A binder to this site on a GCN5 family acetyltransferase from Enterobacterales faced two kinds of chemistry side by side: helices that mixed nonpolar side chains with polar and basic ones, and a loop in which acidic residues lay among a proline, a tryptophan and an arginine. The binder was an antibody Fv, altered by one substitution per round. Each variant was compared with the parent sequence, meaning the best design up to that point. All structures and effects on binding were computed, not measured, and reflected how a structure prediction model judged the interface.

The target sequence, possibly one domain of the protein, was: MQIRPGHESDRPFLRTLYLHARKASWTWVTDPDWRLEDFDAATRDETLWVAEIEGHRAGFASVWDNDNFLHNLFVDPRWQGQGVGSALLAHVQRTFTSTGSLKCLVQNTRALAFYQHHGWHTEARGFSPEGEYWLMHYRLP

The starting Fv was: VH: QVQLQQSGADLVRPGASVKLSCTASGFTITNYYMHWVKQRPEQGLEWIGRIYLKEGSTKYAPKFQDKATLTADTSSNTAYLQLSSLTSEDTAVYYCGRISASSSWGQGTTLTVSS VL: DIVMTQSQKLMSTSVGDRVSITCKASQIIGLGVAWYQQKPGQSPKPLIYLLDLRKTGVPDRFTGSGSGTDFTLTINNVQSDDLADYFCLQILEDPLTFGAGTKLELK

In silico complex, binder last:
Amino acid sequence: MQIRPGHESDRPFLRTLYLHARKASWTWVTDPDWRLEDFDAATRDETLWVAEIEGHRAGFASVWDNDNFLHNLFVDPRWQGQGVGSALLAHVQRTFTSTGSLKCLVQNTRALAFYQHHGWHTEARGFSPEGEYWLMHYRLP
Amino acid sequence: QVQLQQSGADLVRPGASVKLSCTASGFTITNYYMHWVKQRPEQGLEWIGRIYLKEGSTKYAPKFQDKATLTADTSSNTAYLQLSSLTSEDTAVYYCGRISASSSWGQGTTLTVSS
Amino acid sequence: DIVMTQSQKLMSTSVGDRVSITCKASQIIGLGVAWYQQKPGQSPKPLIYLLDLRKTGVPDRFTGSGSGTDFTLTINNVQSDDLADYFCLQILEDPLTFGAGTKLELK
């Protein structure tokens, strides 16, 4: 498995993954009007990291580097259980220059447990169109 | 309700131009890719192109690059397909629509090019 | 351009049967396939999006599956209302491209 920088040639696939992964796993969001074009807005001016397994794109992360903010982390459901999420997260954590942050939807209890297992902890609560979220921090070792 | 209402059937002469319309209700067209598709009997469905006003972009299939022009009017929530230098090969049904999980297509506009 | 091939132009079936309509892409497209239904005089109706996501209101007897380049629309317990043309569409890369269609008719 390799983690590499994202390229423009990845964007067609990443648009499909961003929509498919949210639709498949964020079941508490009722009747969302999610579009392929949402990916471009959601990742504008962010750094993309792509996970590959045997030449297949298996997941991605997007980071707002200026704030050490992990904005998106999604794994293709067909590659789940193979450490893709952990590899992406570890890579992103190594890029942080100070305390990292992310927002994790409160209802996404699996993701919350995942981030806590990897050294993230909850700091505050907020609201988004997709629901209430935890603001989480990762302090550099 | 998301709906797309297309302009009525049109009969035009070869060499002319035509502008087909597609008016949306229940959503704002500036926030979506608006696609156009051509359908002829026995030739199937062909993608013409898309317009996305939020980012000011249009894309065309190479076959339609010199045939079609996509525009839109945000005040009337209407997308347009202009076809130029019409020939009998342009006789078809033309659909506008969104291509997504919540896909909707208009009812189609029949264009007949005949001398 | 990515070519989408539906090798069967016509399939005959009976009410209650299970039917599999196939589509092959000329290159790997992964999740980037959709399925549409069209009846005479009507616009195409979406069924399946991004491989296997069923559009709201489509009966669960319609399922999408496949991987890489090989994709299948399966109709379980075929009803008379399912007699139509079925098209695959790739939405991964421009230009978007359709299969030529498979007509489903009664034996």
């Amino acid at each position: 498995m390799q983690i590499r920088p994202g390229h423009e040639s990845d964007r067609p696939f990443l648009r499909t993954l961003y929509l498919h992964a949210r639709k498949a796993s964020w079941t508490w969001v009722t009747d969302p009007d999610w579009r392929l074009e949402d990916f471009d807005a959601a990742t504008r001016d962010e750094t993309l990291w792509v996970a590959e397994i045997e030449g297949h794109r298996a997941g991605f992360a997007s980071v707002w580097d200026n704030d050490n903010f992990l904005h998106n982390l999604f794994v293709d459901p067909r590659w789940q259980g193979q450490g893709v999420g952990s590899a992406l997260l570890a890579h992103v954590q190594r890029t942080f220059t100070s305390t990292g942050s992310l927002k994790c939807l409160v209802q996404n209890t699996r993701a919350l447990a995942f981030y806590q297992h990897h050294g993230w902890h909850t700091e505050a609560r907020g609201f988004s169109p997709e629901g209430e979220y935890w603001l989480m921090h990762y302090r550099l070792p | 309700q998301v709906q797309l209402q297309q302009s009525g059937a049109d009969l035009v002469r070869p060499g002319a131009s035509v502008k087909l319309s597609c008016t949306a209700s229940g959503f704002t067209i500036t926030n979506y890719y608006m696609h156009w598709v051509k359908q002829r009997p026995e030739q199937g469905l062909e993608w013409i192109g898309r317009i996305y006003l939020k980012e000011g972009s249009t894309k065309y299939a190479p076959k339609f690059q010199d045939k079609a022009t996509l525009t839109a009017d945000t005040s009337s929530n209407t997308a347009y397909l202009q076809l130029s230098s019409l020939t009998s090969e342009d006789t078809a049904v033309y659909y506008c629509g969104r291509i997504s999980a919540s896909s909707s297509w208009g009812q189609g506009t029949t264009l007949t090019v005949s001398s | 351009d990515i070519v989408m091939t539906q090798s069967q132009k016509l399939m005959s079936t009976s009410v209650g049967d299970r039917v599999s309509i196939t589509c092959k892409a000329s290159q790997i497209i992964g999740l980037g396939v959709a399925w549409y239904q069209q009846k005479p005089g009507q616009s195409p109706k979406p069924l399946i999006y991004l491989l296997d996501l069923r559009k709201t209101g489509v009966p669960d007897r319609f399922t999408g599956s496949g991987s890489g380049t090989d994709f299948t629309l399966t109709i379980n317990n075929v009803q008379s209302d399912d007699l139509a043309d079925y098209f695959c569409l790739q939405i991964l890369e421009d230009p978007l491209t359709f299969g030529a269609g498979t007509k489903l008719e009664l034996k």

Residues were numbered sequentially along each chain, without an antibody numbering scheme. In the starting model, the light chain lay mainly against the target helix running from P12 to K23, while the heavy chain met the stretch from D33 to E37.

Round 1 tested heavy E55Y in CDR-H2, where the glutamate had no consistent contact with the target. The variant was predicted to bind worse, and the parent sequence was retained. The model could not place the variant with confidence, so contacts did not explain why exchanging this acid for an aromatic ring was unfavorable.

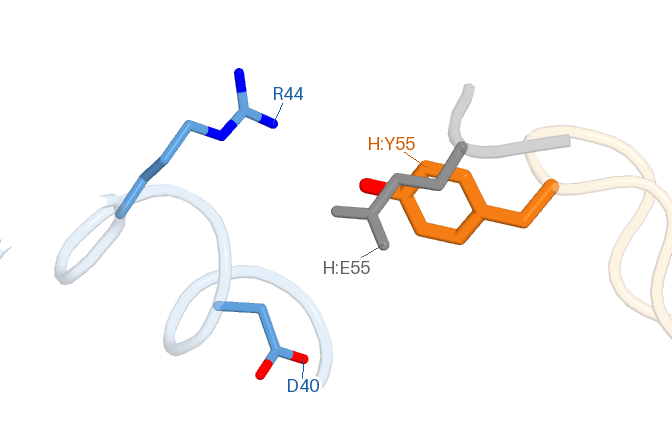
Heavy E55Y is shown with the old side chain in gray, the new one in orange, and target D40 and R44 in blue. Only one of the repeated predictions is pictured each time, with dashes for its possible hydrogen bonds; the text goes by what most predictions agree on, which may be fewer bonds.

Round 2 introduced light L50V in CDR-L2. The leucine had rested against T16, L19 and H20 on the target helix. The substitution was predicted to be severely damaging and was dropped. No reliable bound arrangement emerged. Valine is also hydrophobic, but it is shorter and branches closer to the backbone, so it probably could not reach across these neighboring helical turns.

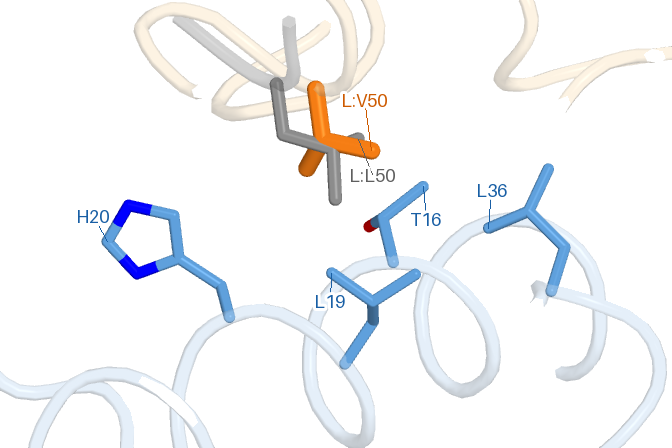
Light L50V is shown with target T16, L19, H20 and L36.

In round 3, heavy Y33R replaced a CDR-H1 tyrosine that lay against target E37 and formed a backbone hydrogen bond with it. By the model, the variant was far less likely to bind, and it was not kept. Its position on the target was uncertain. Although arginine might seem a natural partner for glutamate, the result suggested that a flexible cation could not replace the ring's packing or its support of the antibody loops.

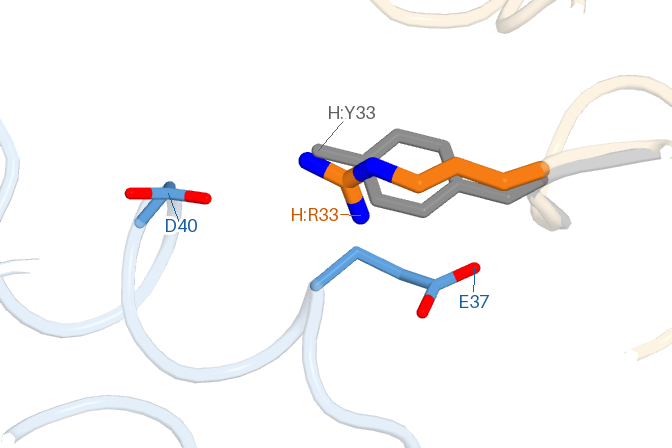
Heavy Y33R is laid onto the parent's pose, with target E37 and D40.

Round 4 examined light L92H in CDR-L3, where the leucine touched target P12 and F13. This variant was predicted to bind far worse, leaving the parent sequence unchanged. There was no trustworthy model of its contacts. Proline and phenylalanine offer a nonpolar surface, which plausibly suited leucine better than a polar imidazole in need of hydrogen-bond partners.

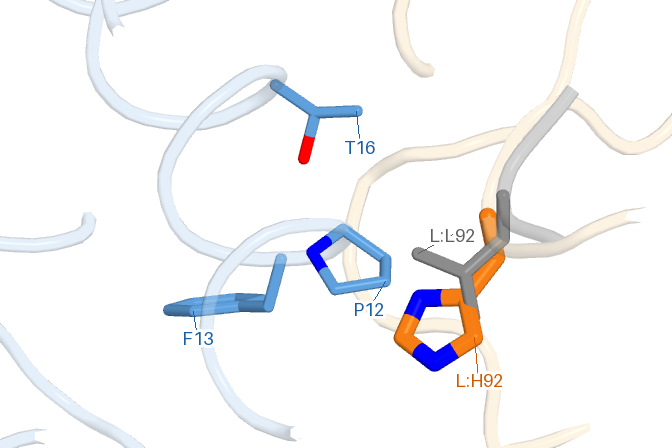
Light L92H is shown with target P12, F13 and T16.

Round 5 tested heavy S102R in CDR-H3. The serine had only grazed target D33. The variant was predicted to bind better and became the parent sequence. Heavy R102 formed a salt bridge with target D31 and lay against D33, while light T56 gained a hydrogen bond to D31. The long, positive side chain probably helped by reaching an acidic patch that serine had left largely unengaged.

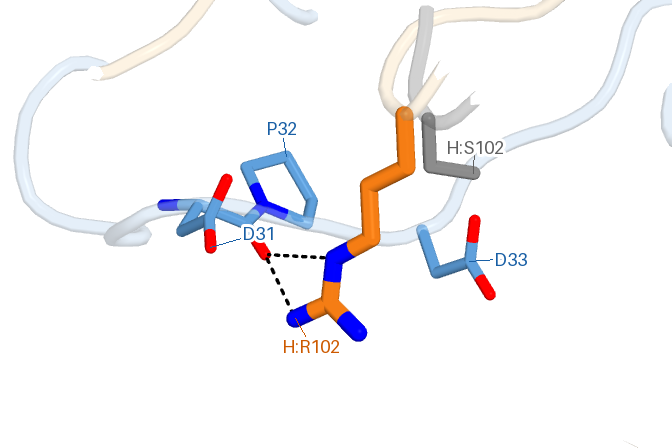
Heavy S102R is shown with target D31, P32 and D33.

In round 6, light T56H replaced the CDR-L2 threonine that now hydrogen-bonded to target D31. The substitution was predicted to be advantageous and was carried forward with heavy S102R. The histidine packed against D31 in place of the hydrogen bond, and light L92 renewed its contact with target F13. A broader contact surface or a small shift in seating may have contributed, although the contacts did not settle the cause.

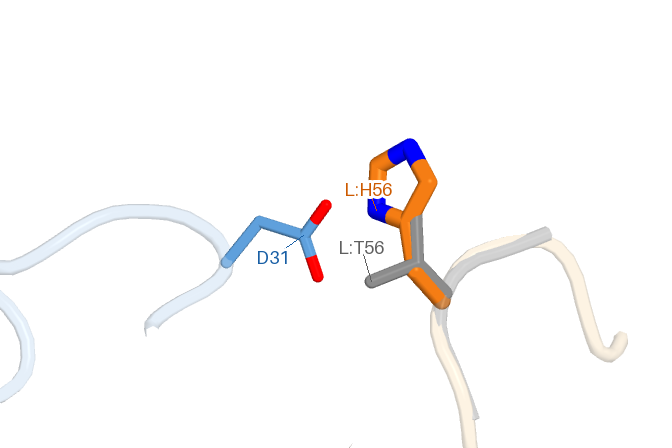
Light T56H is shown with target D31.

Round 7 introduced heavy A101L in CDR-H3, where the alanine made only marginal contact with target P32 and W34. By the model, this variant was more likely to bind, and it became the parent sequence. The leucine nestled against target L19, K23, P32 and W34. Elsewhere, heavy Y52 gained a hydrogen bond to target R35, and light H56 lost its packing against D31. The likeliest explanation was that leucine filled a space between the target's helix and loop, lined by nonpolar groups and the hydrocarbon part of the lysine.

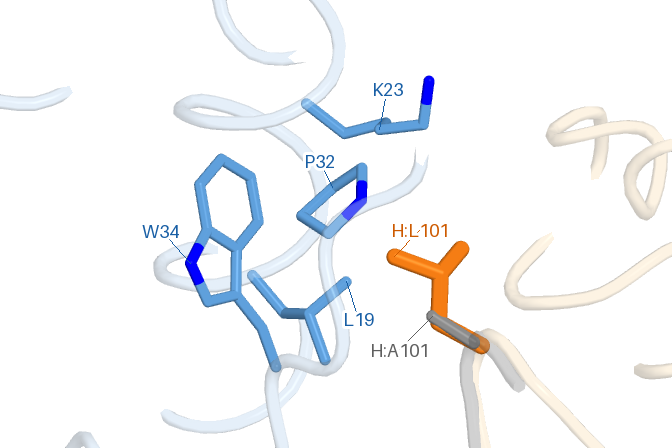
Heavy A101L is shown with target L19, K23, P32 and W34.

Round 8 tested light H56R, at a histidine that by then only brushed target D31. The substitution was predicted to be tolerated, with no clear gain, so the histidine stayed. The arginine packed against D31 and formed a salt bridge with it. Meanwhile, heavy R102 gained a hydrogen bond to the D31 backbone but lost a salt bridge that it had acquired with target D33. The new charge pair may therefore have merely redistributed interactions on an already engaged patch.

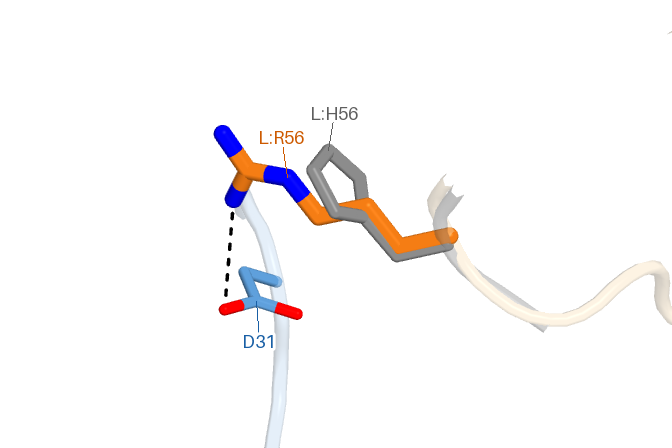
Light H56R is shown with target D31.

Round 9 examined heavy N31H in CDR-H1, where the asparagine made a backbone hydrogen bond to target R35. The variant was predicted to bind about as well as the parent sequence, which was retained. Histidine preserved that bond, as might be expected of a main-chain interaction, although heavy Y52 lost its own hydrogen bond to R35. Neither the asparagine side chain nor the Y52 bond appeared decisive.

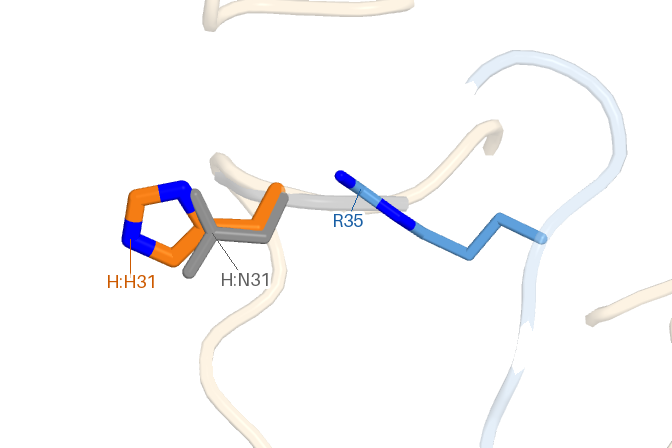
Heavy N31H is shown with target R35.

In round 10, heavy L101F replaced the CDR-H3 leucine that sat among target L19, K23, P32 and W34. The variant was predicted to bind worse, and the leucine was kept. Phenylalanine maintained contact only with K23. Taken with the earlier alanine, this suggested a space of limited size and particular shape, which a methyl group underfilled and a rigid aromatic ring could not enter properly.

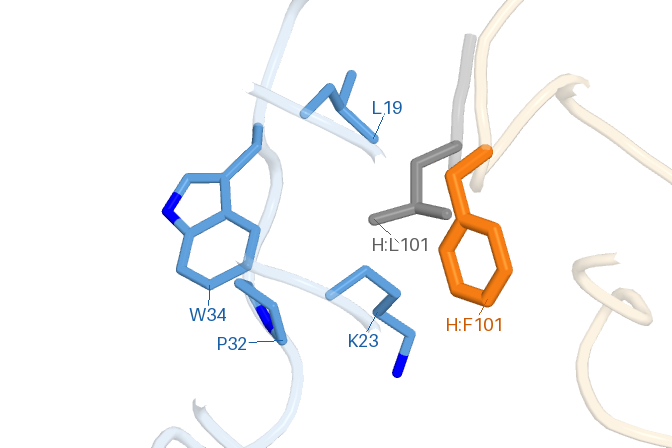
Heavy L101F is shown with target L19, K23, P32 and W34.

Round 11 introduced heavy R102P in CDR-H3. The arginine had formed salt bridges with target D31 and D33 and packed against the latter. The substitution was predicted to be strongly damaging and was rejected. Proline scarcely reached target D33 and W34. Heavy R98 also lost its salt bridge with D33, and heavy Y52 its hydrogen bond to target R35. Heavy S100 gained contact with target L36, and heavy K54 no longer lay near the like charge of R35, but these changes evidently did not compensate. Loss of charge pairing was the probable cause, perhaps compounded by proline's restriction of the loop backbone.

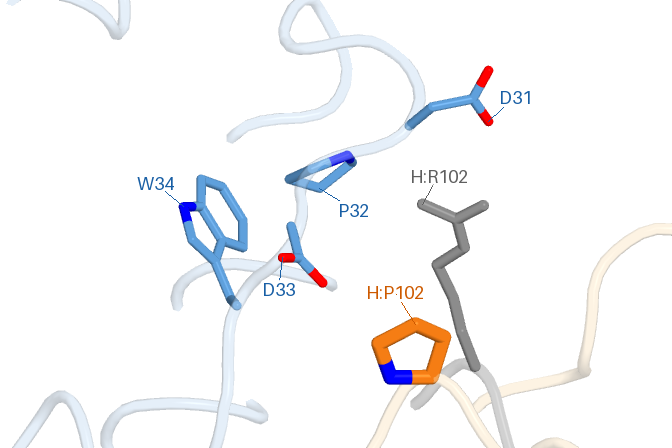
Heavy R102P is shown with target D31, P32, D33 and W34.

Round 12 tested light I29V in CDR-L1, where the isoleucine made glancing contact with target F13. By the model, the variant was about equally likely to bind, and it was not adopted. Valine likewise only skimmed F13, while neighboring light I28 settled against that ring. The deleted methylene apparently contributed little at this edge of the interface.

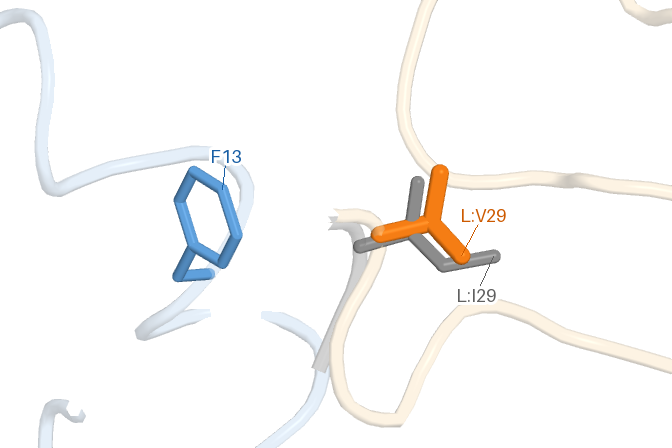
Light I29V is shown with target F13.

In round 13, light L31N replaced a CDR-L1 leucine that packed against target T16, L17, H20 and R78. The variant was predicted to bind far worse and was discarded. The model found no dependable placement for it. Because asparagine is broadly similar to leucine in shape, polarity was the likely problem: an amide is costly to strip of water and a poor substitute for hydrocarbon packing.

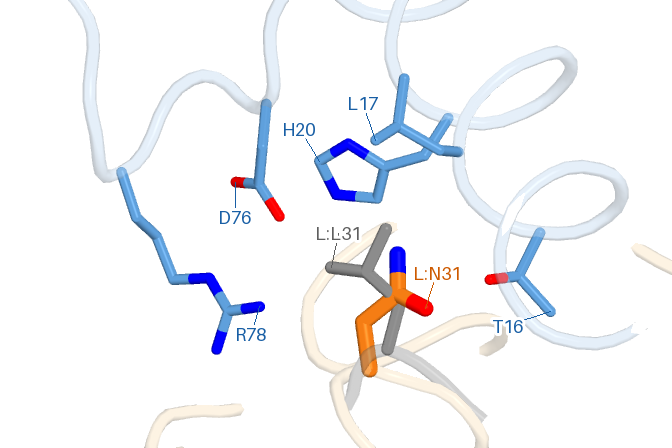
Light L31N is laid onto the parent's pose, with target T16, L17, H20, D76 and R78.

Round 14 examined light I28V in CDR-L1, at an isoleucine that lay just within reach of target F13. The substitution was predicted to be tolerated without benefit, and the parent sequence stood. Valine did pack against F13, but this peripheral contact seemed to add little.

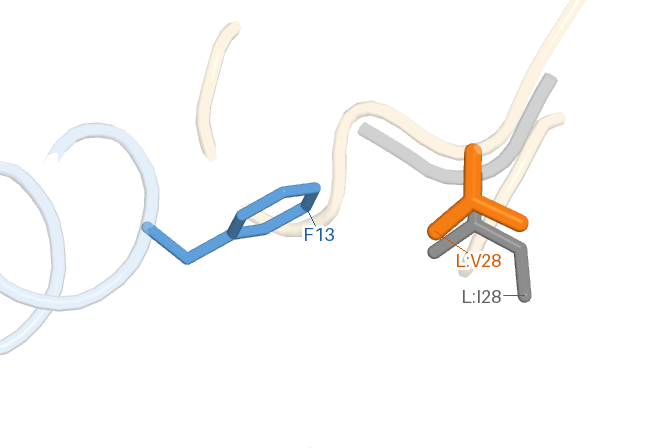
Light I28V is shown with target F13.

Round 15 introduced light Y49S at a framework tyrosine that leaned on target L19. By the model, the variant was far less likely to bind, and the tyrosine was retained. No bound geometry could be assigned with confidence. Serine probably left a gap over L19, and removing the ring may also have deprived the adjacent antibody loops of support.

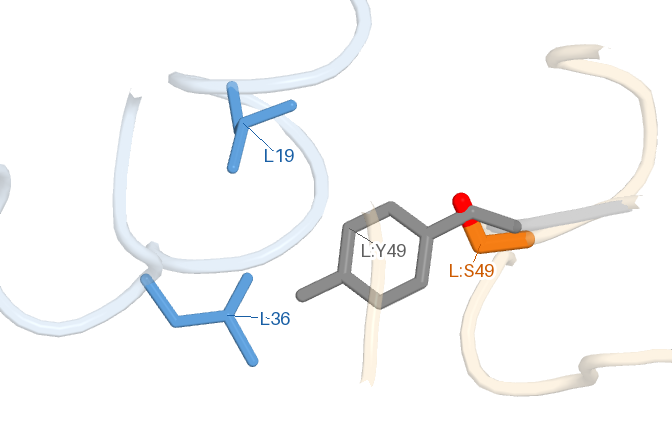
Light Y49S is laid onto the parent's pose, with target L19 and L36.

The best design overall was the parent sequence established in round 7, carrying heavy A101L, heavy S102R and light T56H. It was predicted to bind far better than the starting Fv, and its interface was modelled with confidence.

Its sequence was: VH: QVQLQQSGADLVRPGASVKLSCTASGFTITNYYMHWVKQRPEQGLEWIGRIYLKEGSTKYAPKFQDKATLTADTSSNTAYLQLSSLTSEDTAVYYCGRISLRSSWGQGTTLTVSS VL: DIVMTQSQKLMSTSVGDRVSITCKASQIIGLGVAWYQQKPGQSPKPLIYLLDLRKHGVPDRFTGSGSGTDFTLTINNVQSDDLADYFCLQILEDPLTFGAGTKLELK

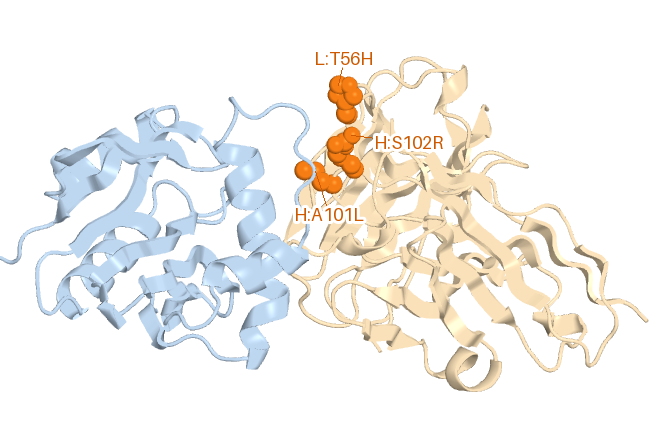
The whole final complex is shown with the target in pale blue, the binder in pale orange, and the side chains changed by heavy A101L, heavy S102R and light T56H as orange spheres.

Taken together, the predictions favored hydrophobic coverage of the target helix and positive charge against the acidic loop. On the helix, they favored leucines at light 31, 50 and 92, together with the framework tyrosine at light 49. Between helix and loop, heavy 101 was better served by leucine than by alanine or phenylalanine. Target D31 and D33 called for arginine at heavy 102, with heavy R98 also pairing with D33, while target E37 was better met by tyrosine than by arginine at heavy 33. At light 56, histidine was preferred to threonine, and arginine offered nothing further. Light 28, light 29 and heavy 31 accepted the substitutions tried without gain. The predictions argued against shortening the central light-chain packing residues or making them polar, against proline at heavy 102 or tyrosine at heavy 55, and against giving up a packed ring merely to place a charge beside its opposite.